Designing a minibinder against LEA-14

The target is the late embryogenesis abundant protein LEA-14 from Corchorus.

Target sequence: MENGSVQNFNLTNNHLNATFDFVLKAENPNRRISVYYDYIESTLMYEDQTIAFNTIDPFYQPRRNVTRVESKLVAQNLSLSPATFKDMRIEKTSGEIEVDVHFKARIRFKNMNQTIPSQ

Starting binder sequence: MEKEFKVRYTFKLDDYDPNNPEHRLLRILARTMARLRRARKKARKENKGDGSYSEADKELIELIKRRIKELAKKKGLPESFAKRLDKLEKLFSN

In silico complex, binder last:
Amino acid sequence: MENGSVQNFNLTNNHLNATFDFVLKAENPNRRISVYYDYIESTLMYEDQTIAFNTIDPFYQPRRNVTRVESKLVAQNLSLSPATFKDMRIEKTSGEIEVDVHFKARIRFKNMNQTIPSQ
Amino acid sequence: MEKEFKVRYTFKLDDYDPNNPEHRLLRILARTMARLRRARKKARKENKGDGSYSEADKELIELIKRRIKELAKKKGLPESFAKRLDKLEKLFSN
């Protein structure tokens, strides 16, 4: 997970507005195996509360390939408990916010070895 | 097949001067306060203890409050830093 940034971070009246961006780097160093990513679900959590969720579109990753996929997660007028809101305000004052990002992916492998028919 | 994994990640919300020891100290104090509050919330949810801070945590909170007041007395602070410090002090007072 690379290049994380936050846009429009706002805490008002126990509500959060923010856009979180990051890049996933998927590496497949295999010489013979390719990878299908049927989906990657990204969930942003703060103090056990989900604050944003996104699903990355399916993609295919060839052998010996590095793929970078952008993900944008939006918290839009998200209601927070007063305690969570206060904790988030304290972290905002420090200039950083620490979150947990949960990924759930379905992958399938394909062997790229081929038998050449005798012709 | 399904795979799951979790990553703890820190997003930068604003500019901060890493060469300014007072900015670094403010970040440490704010993060420590957030961790203490989260630990207290978890202990209450798990019904562990009487819902108050332990004596060790109370001592740490008082140290944090003292360091914040010391930082607030310093002259020459940038206006943005002074605003952050004032906000943090008020949050401890509530």

All structures here are computed, and every statement about binding is a prediction drawn from a modeled interface rather than a measurement.

What happens with R31E, a charge reversal in the binder's first helix? It is predicted to leave binding about the same. R31 only grazes the target's S94 and E96, so there is little to lose, and placing a negative glutamate near E96 carries no evident cost. The starting design remains the reference, the best design so far.

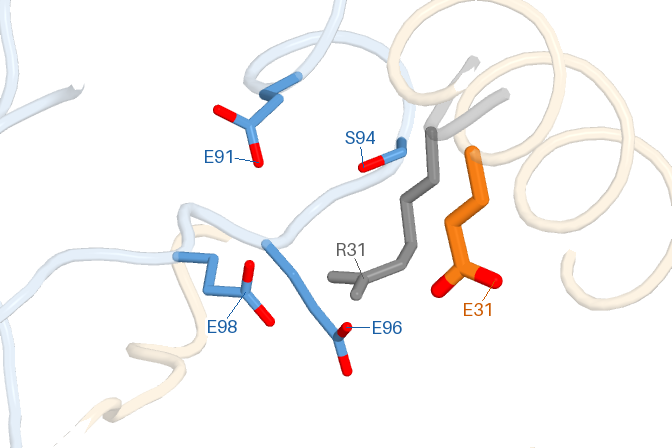
R31E near the target's S94 and E96, with the old side chain gray, the new one orange and target residues blue. Only one of the repeated predictions is pictured each time, with dashes for its possible hydrogen bonds; only those that persist from model to model count as bonds in the text.

What does F11Y do on the binder's strand? Predicted binding is essentially unchanged. Tyrosine keeps phenylalanine's packing against the target's M1, G4, S5, V6, F20 and V99, and its backbone hydrogen bond with I97. It adds a hydrogen bond to the backbone of target D21, but this may only repay the cost of taking a hydroxyl out of water. F11 stays.

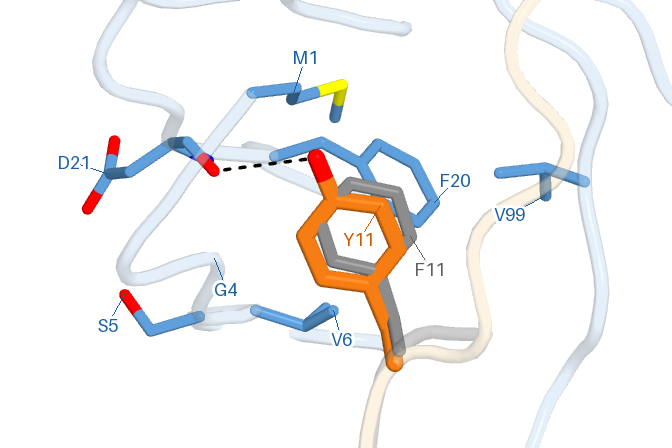
F11Y among the target's V6, F20, D21 and V99.

How does the binder respond to R8K+L88I? The pair is predicted to have no appreciable effect on binding. On the strand, R8 forms salt bridges with the target's E98 and D100, while lysine bridges only to D100. In the third helix, isoleucine rests against target T93, which leucine merely brushed. These shifts could be negligible or could cancel, and neither replacement is kept.

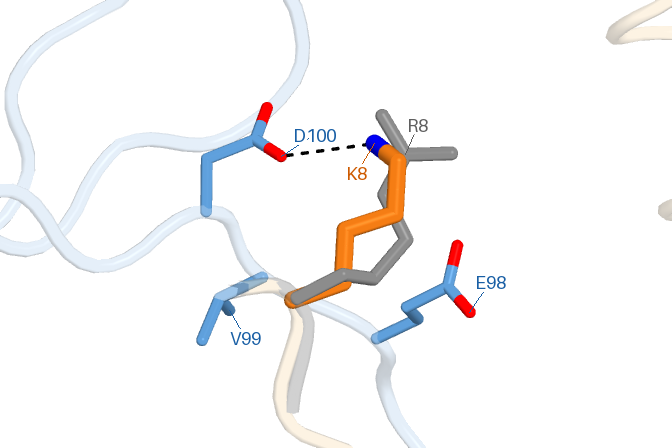
R8K beside the target's E98 and D100.

And R37A, which trims a long side chain in the first helix? The complex is predicted to be about as stable as before. R37 forms a salt bridge with the target's D87 but also lies against the positively charged K86. Alanine hardly reaches D87, so it plausibly gives up an attraction and a repulsion together. The reference does not change.

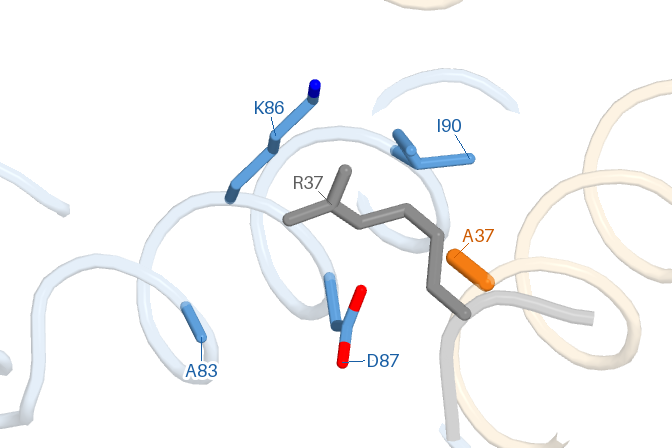
R37A facing the target's K86 and D87.

What comes of L13Y+R37Q? This candidate is predicted to impair binding. In the reference, L13 ends the binder's strand, nestled among the target's V6, F9, K92, G95, E96 and I97, and R37 pairs with target D87. The candidate cannot be placed reliably on the target, so its contacts are unknown. Tyrosine may be too bulky here, but its effect cannot be separated from glutamine's. Both are dropped.

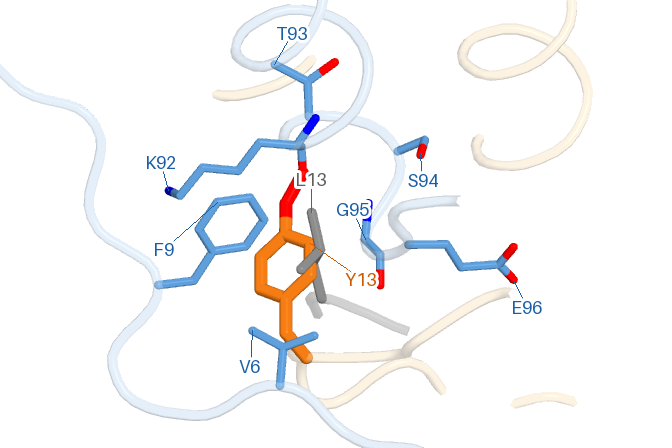
L13Y with the target's V6, F9, K92 and G95.

What about M1N, at the very start of the binder's strand? It is predicted to improve binding. Asparagine retains the backbone hydrogen bond with the target's I107 but loses methionine's packing on I107 and F109. Farther away, binder R37 no longer sits close to the like charge of target K86, and binder L91 loses a hydrogen bond to that residue. The contacts offer no clear explanation for the gain. M1N enters the reference.

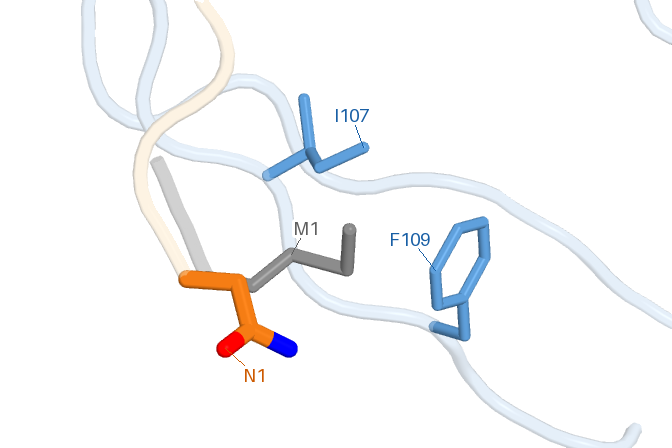
M1N next to the target's I107 and F109.

How does E4K+L13S fare, with both replacements on the strand? It is predicted to destabilize the complex. Lysine lies against the target's K104 as glutamate did, now bringing a like charge, and binder E2 loses its salt bridge to K104. Serine hydrogen bonds with target G95 but gives up leucine's packing on V6, F9, I97 and their neighbors. Either replacement could be responsible, and neither is carried forward.

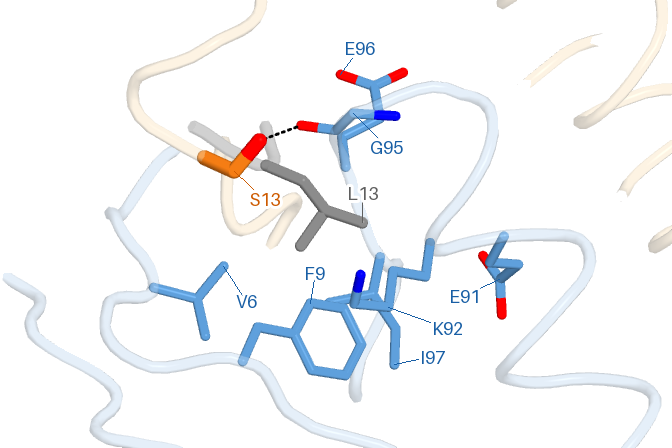
L13S with the target's V6, F9, G95 and I97.

What if the strand carries Y9K? The prediction is impaired binding. Y9 packs against the target's M1 and G4 and hydrogen bonds to the backbone of G4. Lysine keeps the M1 contact and the backbone pairing with target V99 but lets go of G4. A flexible, charged chain seems a poor substitute for the ring beside the target's N-terminal strand, and Y9 stays.

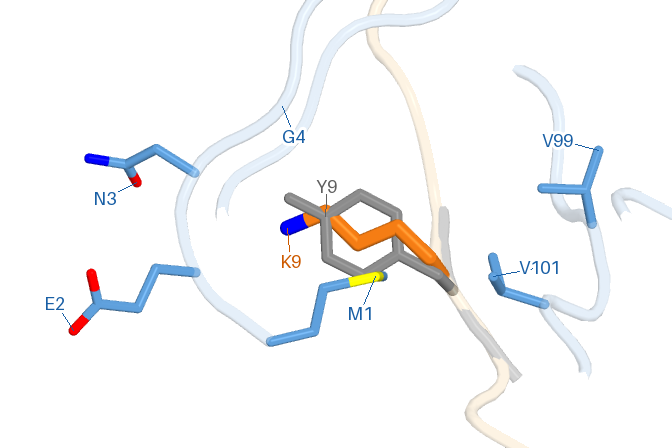
Y9K near the target's M1, G4 and V99.

What follows from L91D in the binder's third helix? This replacement is predicted to stabilize the complex. L91 leans on the target's K86, R89 and I90, a mostly positive patch of helix. Aspartate still touches K86 and I90 and makes a salt bridge with R89, which suggests that a short acidic side chain complements this surface better than a hydrophobic one. The reference now carries M1N+L91D.

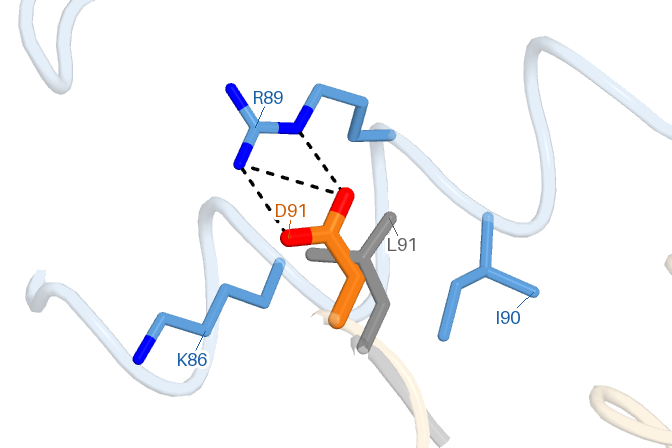
L91D against the target's K86, R89 and I90.

Where does Y9F+F11G lead? Together these strand replacements are predicted to impair binding. F9 loses tyrosine's hydrogen bond to target G4 but spreads onto the target's S5, F20 and F22. Glycine at binder position 11 retains only the backbone bond with target I97, abandoning the packing on G4, S5, V6, F20 and V99. Losing that ring is a likely cause, though neither replacement is tested alone. The candidate is set aside.

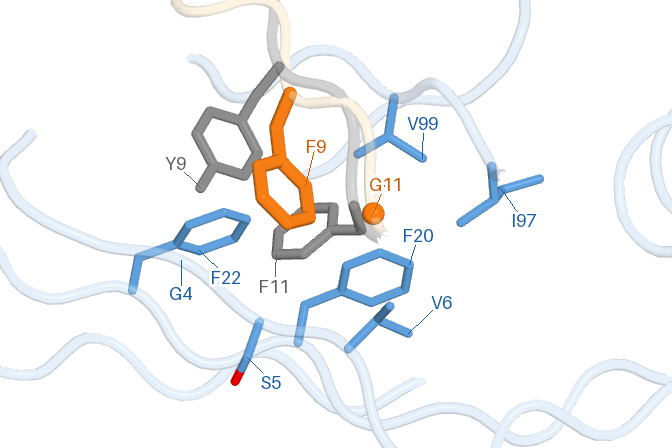
Y9F+F11G with the target's V6, F20, F22 and V99.

What is the effect of A30L in the first helix? It is predicted to impair binding severely. Alanine and leucine both contact the target's T93 and S94, but with leucine the surrounding contacts shift: binder A34 meets target E91, and binder D91 comes off target I90. The larger side chain probably acts as a wedge where the helices approach closely. A30 is retained.

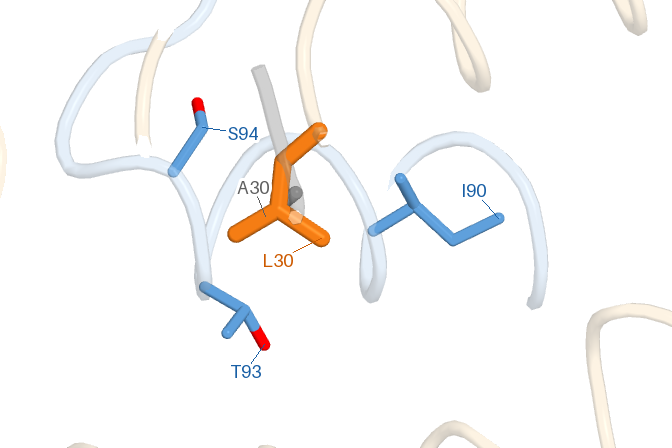
A30L against the target's I90, T93 and S94.

How does R37K, which preserves the positive charge, compare? Binding is predicted to improve. In the current reference, R37 has a salt bridge with the target's D87 and touches I90, whereas lysine simply packs against D87. These contacts do not account for the gain, particularly since alanine made little difference here earlier. R37K joins M1N+L91D in the reference.

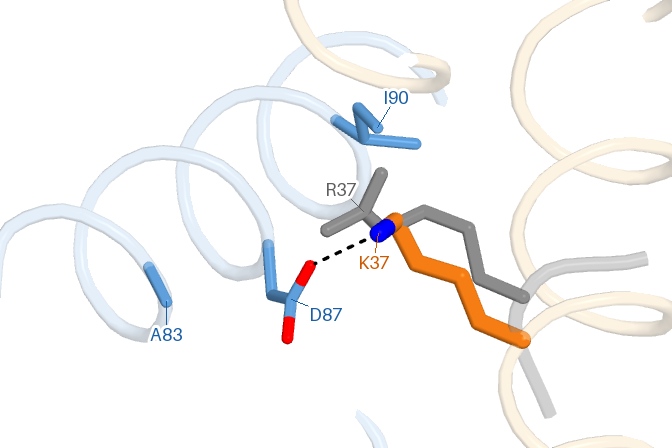
R37K beside the target's D87 and I90.

What does V7K bring to the middle of the strand? It is predicted to destabilize the complex. The backbone bond with the target's V101 survives, but valine's packing on F103 disappears. Binder F11, Y16 and L26 also lose touch with the target's M1, G95 and T93, respectively. In this setting, lysine apparently offers nothing to replace the hydrophobic contact. The reference keeps V7.

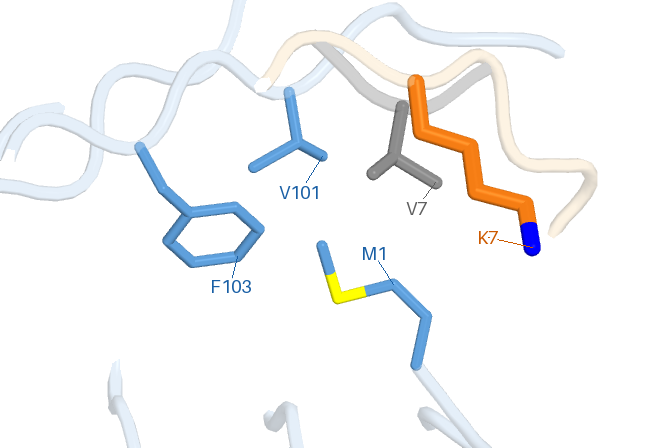
V7K near the target's V101 and F103.

And F5E, a little earlier on the same strand? No real change in binding is predicted. Glutamate maintains the backbone hydrogen bond with the target's F103 while losing phenylalanine's packing on it. Elsewhere, binder E2 gains a salt bridge with target R106, and binder K3 slips off target I107. The backbone seems to matter more than the side chain at this position. The replacement is not adopted.

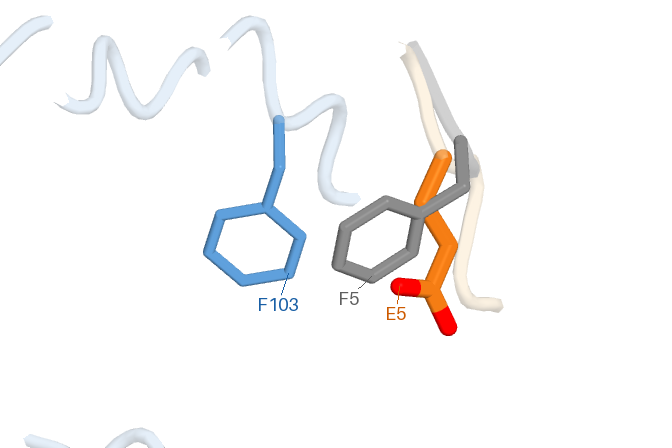
F5E beside the target's F103.

What happens with V7K+L13N? The combination is predicted to improve binding. K7 again leaves the target's F103, but now lies against target E2. N13 keeps the backbone bond with target G95 and packs on F9 and G95, releasing V6, K92 and E96. The target's N-terminal segment also shifts: its E2 forms a backbone hydrogen bond with binder R8 and contacts binder Y9, which parts from target M1 and G4.

Because V7K alone is unfavorable, adding L13N is what turns the result around, perhaps by letting that segment settle along the binder's strand. Whether L13N would help without K7 is untested. Both replacements pass into the reference.

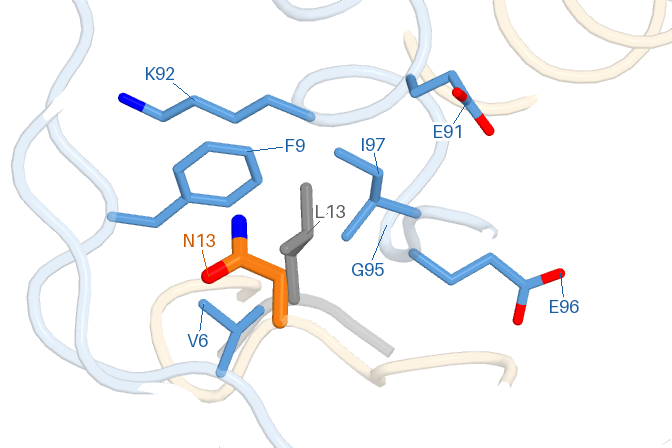
L13N with the target's V6, F9, K92 and G95.

How does Y9Q+R27Q turn out? It is predicted to destabilize the complex markedly. By now Y9 packs on the target's E2, N3, F22, V101 and F103. Glutamine trades these for M1, keeping the backbone bond with V99, and binder K7 and R8 lose hold of target E2. In the first helix, Q27 still touches target S94 but lacks arginine's hydrogen bond to its backbone. The Y9K result points toward the missing ring, although R27Q may contribute. Neither is kept.

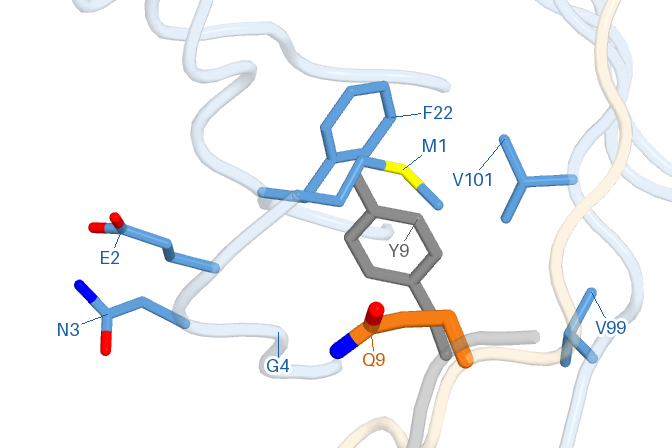
Y9Q among the target's E2, N3, F22 and V101.

What of D91E, which lengthens the acid in the third helix by one carbon? It is predicted to impair binding. Glutamate preserves the salt bridge with the target's R89 and packs against it, but loses aspartate's contacts with K86 and I90. Charge alone therefore seems insufficient, and the shorter side chain appears to fit this helix more closely. D91 stays.

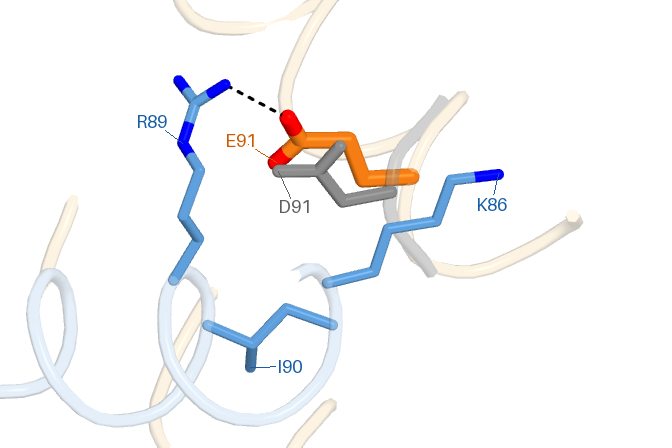
D91E with the target's K86, R89 and I90.

The best design overall carries M1N+V7K+L13N+R37K+L91D. It is predicted to bind far better than the starting design, and its interface is modeled with confidence.

Final binder sequence: NEKEFKKRYTFKNDDYDPNNPEHRLLRILARTMARLKRARKKARKENKGDGSYSEADKELIELIKRRIKELAKKKGLPESFAKRLDKLEKDFSN

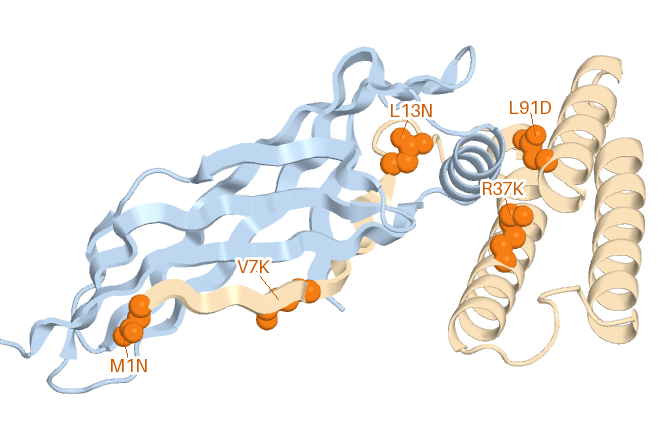
The final complex, with the target pale blue, the binder pale orange and side chains that differ from the start shown as orange spheres.

For this target, the predictions favor a binder strand that pairs through its backbone with the target's G95 to I107 on one side and E2 to V6 on the other. Aromatic rings at binder positions 9 and 11 appear to anchor it against the target's F20, F22, V101 and nearby residues, with either phenylalanine or tyrosine serving at 11. Asparagine is favored at binder position 1, and at 13 when accompanied by lysine at 7, while position 5 tolerates losing its ring.

Against the target's helix, the predictions favor a small side chain at binder position 30 facing T93 and S94, lysine at 37 beside D87, and aspartate at 91 reaching R89 while staying close to K86 and I90. They argue against added bulk at 30, the longer glutamate at 91, removing the rings at 9 or 11, and introducing lysine at 7 on its own.